The target was UPF0301 protein BN692_00378, from Pseudomonadota.

Target sequence: MAEFVSYKNHFLIAAPNMKDPTFAGTVVYLCEHTKSGAMGIVINRSIRLSVESLLQRVGIENKNPALKEIFLYDGGPVQIERGFVLHSANKKYHSTMQVTDQIYLSTSRDVLEAIGACEDAPEKFLLSLGYSGWSEGQLEAELSVSGWLIAPADEKIIFDTPIEERYEKALKLLGIDSTTLEAWGEEVGHA

Starting nanobody, numbered sequentially along the chain: QLQLVESGGGLVQAGGSMRLSCAASGTVFINDMGWHRQAPGKQRELVAKIDDWGSDYDDSVKGRFTISRDNTKNTVYLQMNSLKVEDTAVYYCAARDFVSPGKLYWGQGTQVTVSS

All structures and binding outcomes here are predictions from modelled interfaces, not measurements.

Trial 1 made the replacements N31L/P101H in the starting nanobody, the initial working design. N31 in CDR1 had hydrogen-bonded to target Q79 and R82, while P101 in CDR3 lay against target G133 and W134. The variant came out far behind in the prediction and could not be placed reliably. Leucine cannot make asparagine's side-chain hydrogen bonds, though either change could have been responsible.

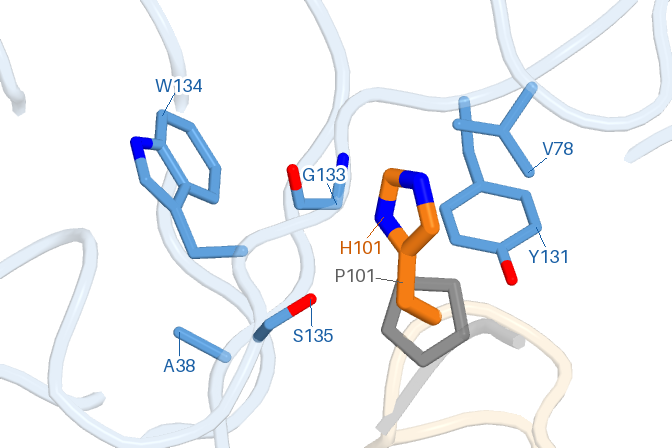
P101H beside target V78, G133 and W134, with the old side chain gray, the new one orange and target residues blue. Dashes in these pictures mark polar contacts in a single prediction; a bond that most other predictions lack is treated as absent in the text.

Trial 2, F29Y/F98H, changed two phenylalanines. F29 in CDR1 had nestled among target M39, T96, M97, L105 and T107, and F98 in CDR3 against target M39, R82, F84, T107 and Y131. A much weaker binder was expected. No dependable pose emerged; these largely hydrophobic patches may have tolerated one or both of the more polar rings poorly.

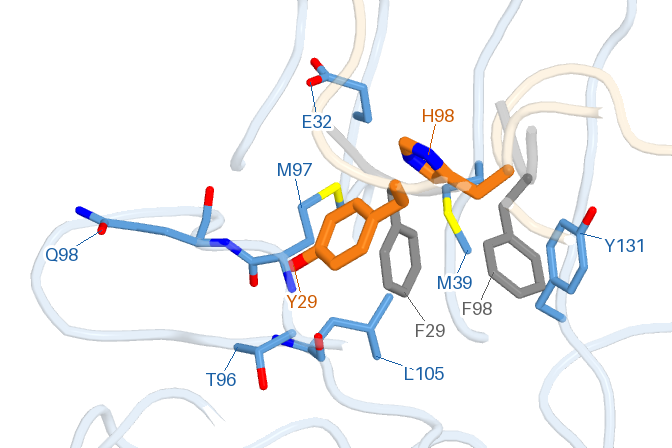
F29Y/F98H overlaid on the earlier pose, near target M39, M97, L105 and Y131.

In trial 3, V99S/P101Y, the proline was replaced along with a CDR3 valine that had touched target E32 and G37 and shared a backbone hydrogen bond with target A38. This pair came out behind in the prediction. Its placement was uncertain, so lost valine packing and crowding by tyrosine were only possible explanations.

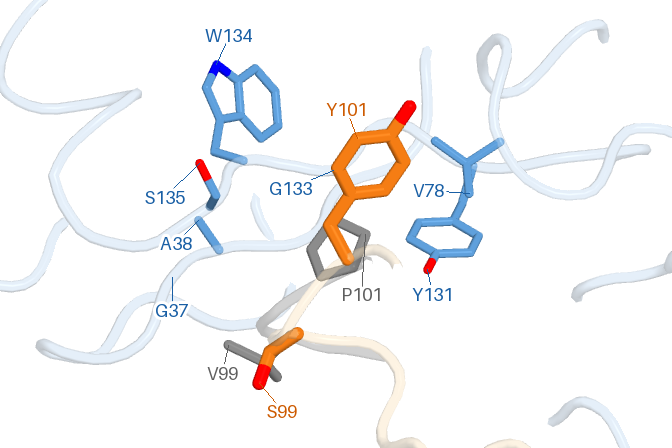
V99S/P101Y with target G37, A38, G133 and W134.

Trial 4, R96K/D97A, altered two CDR3 residues with no persistent target contact. The prediction put it far behind, with no trustworthy pose. Direct contacts did not explain this, though the loop's shape may have changed.

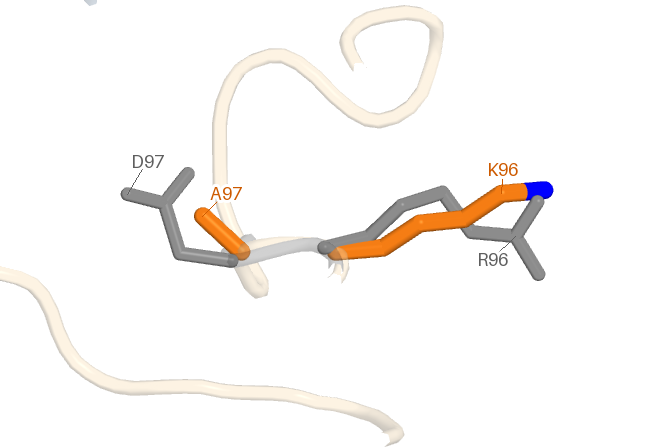
R96K/D97A overlaid on the earlier pose, with no target residue close enough to draw.

Trial 5 introduced W53Q/Y105T. W53 in CDR2 had rested on target helix residues R109 and L112 and hydrogen-bonded to the backbone of target T107; Y105 in CDR3 only grazed target S36. The variant was expected to be a far weaker binder. Its position was unresolved, but losing the broad indole ring seemed the likelier cause.

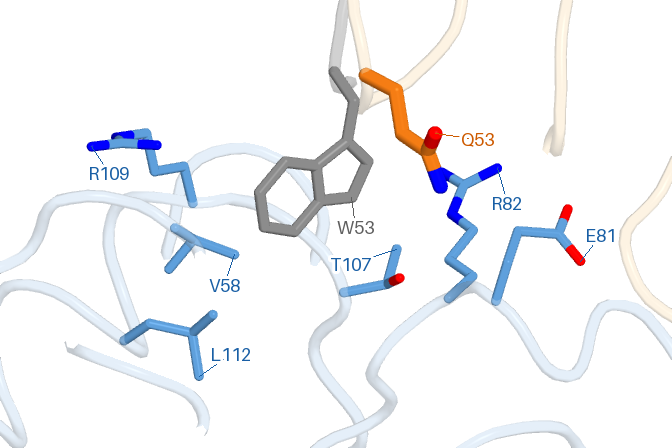
W53Q overlaid on the earlier pose, beside target T107, R109 and L112.

Trial 6 combined F98Y/V99I, at the ring facing target R82 and F84 and the valine beside target E32 and G37. It came out far ahead in the prediction and became the working design. Y98 kept most of the ring's packing and its backbone bond to target Y131, adding a hydrogen bond to target R82, while I99 also reached target M39. The salt bridge to target R82 passed from binder D52 to D51. The added hydroxyl and carbon plausibly improved an existing fit, but their contributions could not be separated.

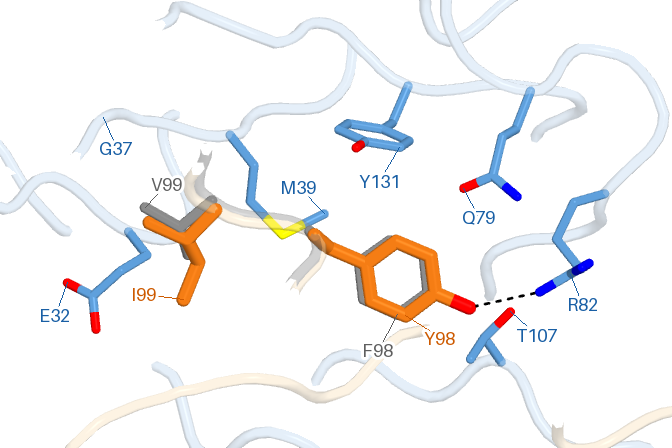
F98Y/V99I among target E32, M39, R82 and Y131.

Trial 7 applied N31L/P101H to this new background, where N31 bonded to target Q79 and P101 still met target G133 and W134. A weaker binder was expected. L31 merely leaned on Q79, and although H101 also reached target V78 and S135, binder W53 lost its bond to target T107. The wider contact apparently did not repay the lost hydrogen bonds.

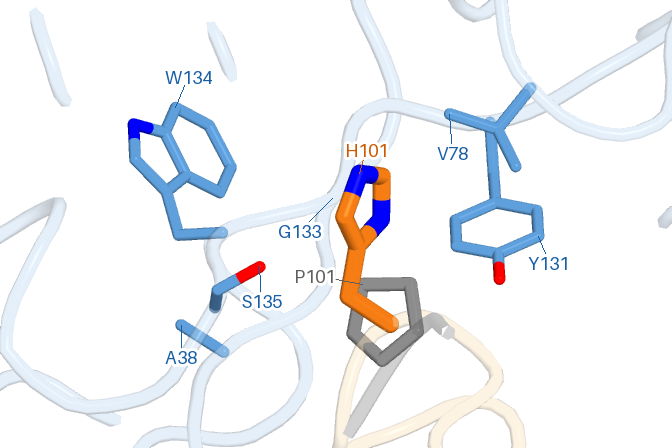
P101H near target V78, G133, W134 and S135.

Trial 8, W53Y/I99Q, replaced the tryptophan spanning target R82, R109 and L112 and the isoleucine touching target E32, G37 and M39. It fell far behind in the prediction. Y53 bonded to the backbone of target G83 but left the helix, and Q99 bonded to target T34 but gave up M39 and the A38 backbone bond. New polar contacts seemed a poor exchange for hydrophobic packing.

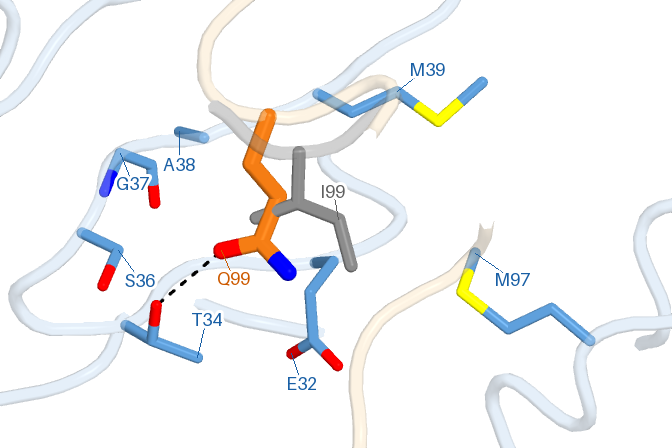
I99Q with target E32, T34, A38 and M39.

Trial 9 tested F29Y/D52N. F29 had occupied the patch around target M97 and L105, while D52 in CDR2 bonded to target S95 and touched S108. This variant was expected to bind much more weakly, and no convincing complex emerged. Both variants carrying F29Y had fared badly, hinting that a hydroxyl fitted poorly there, although the lost charge could also have mattered.

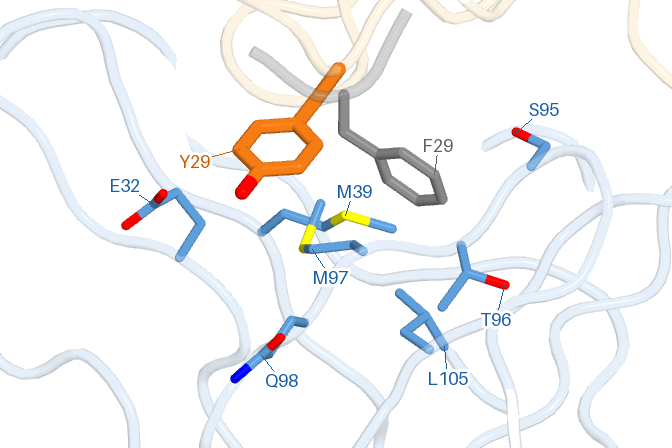
F29Y among target M39, T96, M97 and L105.

In trial 10, N31L/S100N, the asparagine bonded to target Q79 changed along with a CDR3 serine bonded to the backbone of target S36. The pair came out far behind in the prediction. Without a reliable pose, loss of the Q79 bond was only a plausible contributor.

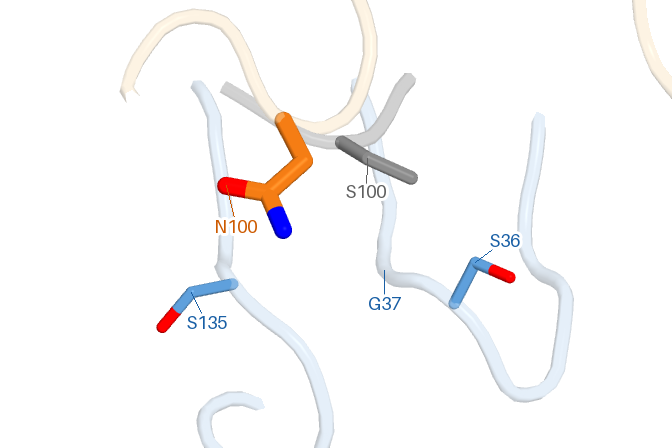
S100N beside target S36, G37 and S135.

Trial 11 paired W53Y/P101G, at the residues lying on the target's R109/L112 helix and its G133/W134 stretch, respectively. The prediction placed it behind the working design. Y53 again exchanged the helix contacts and T107 bond for a bond to target G83, while G101 only brushed target W134 and S135. Both smaller residues probably buried less surface, and glycine may have loosened the loop.

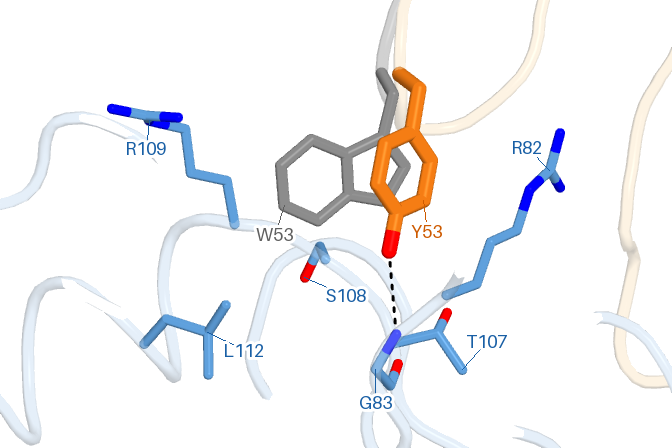
W53Y with target R82, G83, T107, R109 and L112.

Trial 12 made S55T/S100N. S55 in CDR2 had no lasting target contact, and S100 bonded to the backbone of target S36. The variant came out about level in the prediction, so the working design stayed. T55 remained uninvolved and N100 preserved the bond, though binder P101 lost its packing. This tolerance pointed toward N31L as the larger problem in trial 10.

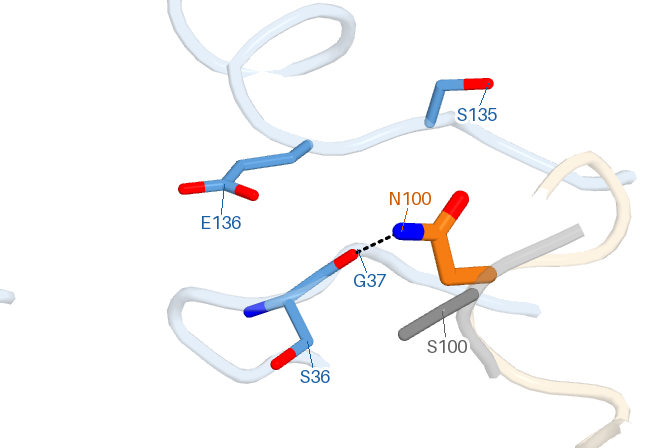
S100N near target S36, G37, S135 and E136.

Trial 13, N31L/P101T, revisited the asparagine at target Q79 and the proline at target G133 and W134. A far weaker binder was expected, and its placement was doubtful. The result fitted a need for a polar residue at binder position 31, although removing proline's rigidity could have contributed.

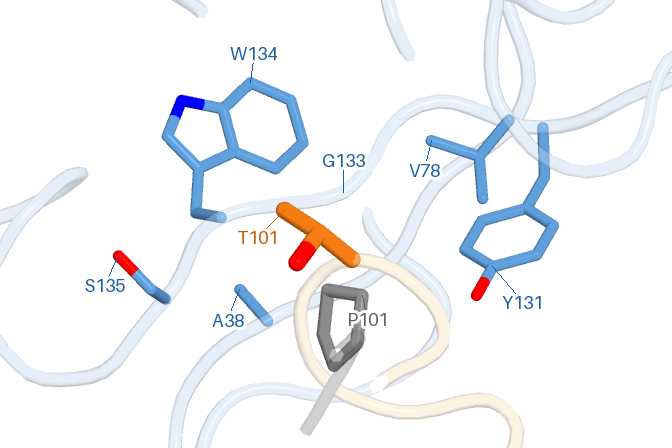
P101T beside target V78, G133 and W134.

Trial 14 brought in F29M/Y105F. F29 had contacted target M39, S95 through M97, L105 and T107, whereas binder Y105 scarcely reached target S36. It landed far behind in the prediction. M29 retained only target M97 and T107, F105 made no consistent contact, and binder Y98 and I99 each lost a hydrogen bond. A flexible methionine probably filled the patch less well than a flat ring.

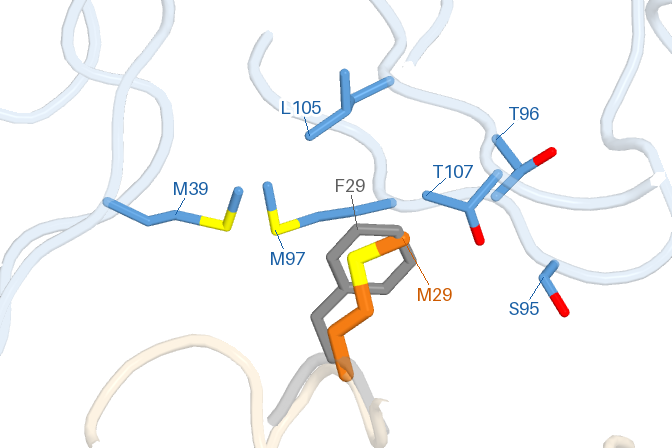
F29M among target M39, M97, L105 and T107.

Trial 15, Y98L/S100Y, changed the tyrosine set against target M39, F84, T107 and Y131 and bonded to R82, plus the serine at target S36. The variant was expected to be a much weaker binder. It had no well-defined pose; lost aromatic packing at binder position 98 or excess bulk at 100 could have been the cause.

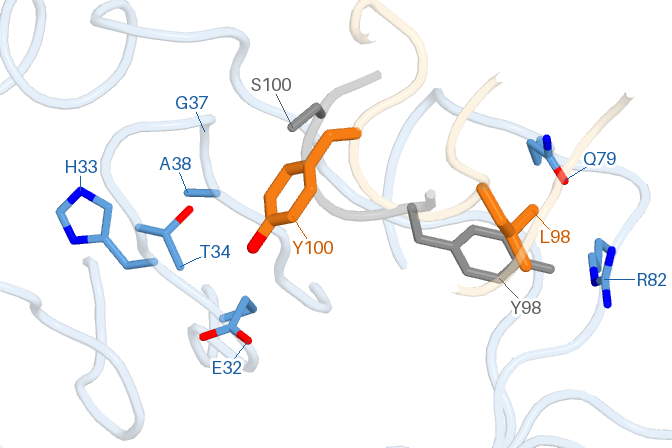
Y98L/S100Y with target E32, T34, Q79 and R82.

Trial 16 tested T27S/D97A. T27 in CDR1 had only skimmed target E32, and D97 in CDR3 had no regular partner on the target. This pair came out ahead in the prediction and became the working design. Neither new residue gained contacts, but the backbone of binder F29 now bonded to target E32, and binder D52 to target T107. Meanwhile, the bonds from Y98 to target R82 and from I99 to target A38 disappeared, as did F29's contact with target M39. The loops may have settled differently, though the contacts did not clearly explain the gain. The result also cast suspicion on R96K in trial 4.

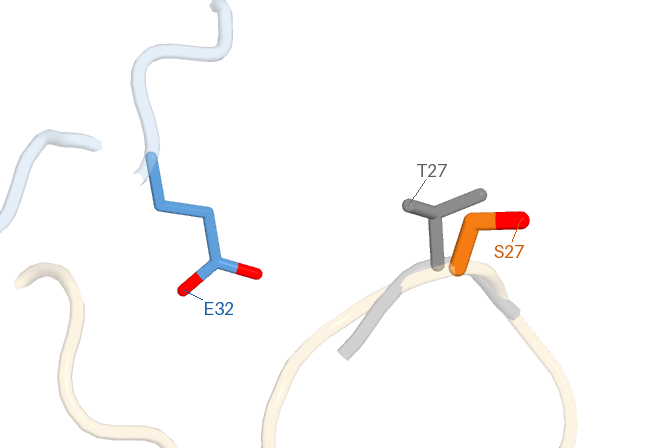
T27S beside target E32.

In trial 17, W53Q/Y105N, the tryptophan being replaced covered target V58, R82, R109 and L112, and the tyrosine lay at the fringe near target S36. The prediction left the variant far behind, without a credible pose. As before, glutamine probably could not stand in for the large ring.

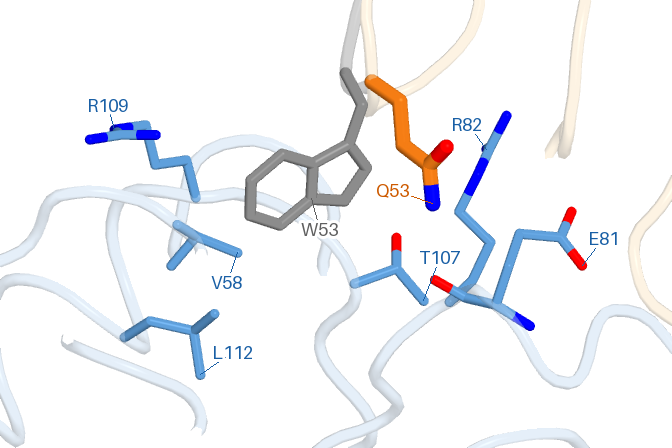
W53Q overlaid on the earlier pose, near target V58, R82, R109 and L112.

Trial 18 combined F29N/N31L, at the ring against target M97 and L105 and the amide bonded to target Q79. A much weaker binder was expected. N29 bonded to target E32 but kept only M97 from the old patch, L31 touched Q79 without bonding, and binder D51 lost its salt bridge. Polarity was probably mismatched at both replaced positions.

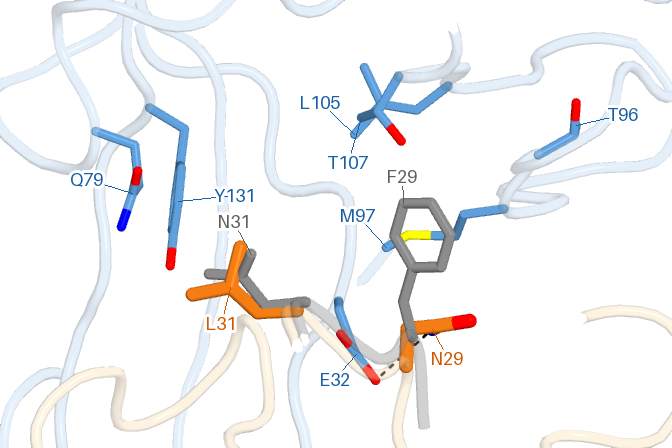
F29N/N31L with target E32, Q79, M97 and L105.

The best design overall came from trial 16, carried T27S/D97A/F98Y/V99I, and was expected to be a far stronger binder than the start.

Final sequence: QLQLVESGGGLVQAGGSMRLSCAASGSVFINDMGWHRQAPGKQRELVAKIDDWGSDYDDSVKGRFTISRDNTKNTVYLQMNSLKVEDTAVYYCAARAYISPGKLYWGQGTQVTVSS

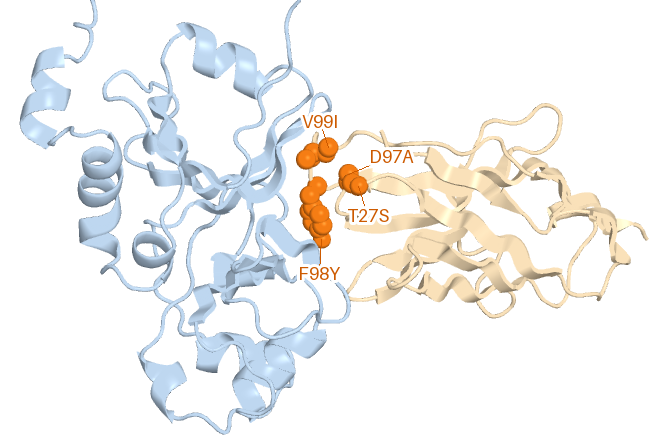
The whole final complex, with the target pale blue, the binder pale orange and side chains differing from the start as orange spheres.

For this target, the predictions favored three aromatic anchors on the binder: phenylalanine at 29 against target M97 and L105, tryptophan at 53 across target V58, R109 and L112, and tyrosine at 98 against target M39, F84 and Y131, accompanied by a hydrophobic isoleucine at 99. Around these, the favored design kept polar partners: binder N31 for target Q79, D51 for target R82, D52 for target S95 and T107, and framework N71 for target H94 and S95. Binder position 100 accepted serine or asparagine, no variant replacing P101 came out ahead, and the small residues S27 and A97 helped as a pair.

The predictions disfavored variants that shrank the aromatic anchors, put polar side chains at 29 or 99, or placed leucine at 31, even when new contacts appeared. Because replacements always came in pairs, each single-position preference remained an inference.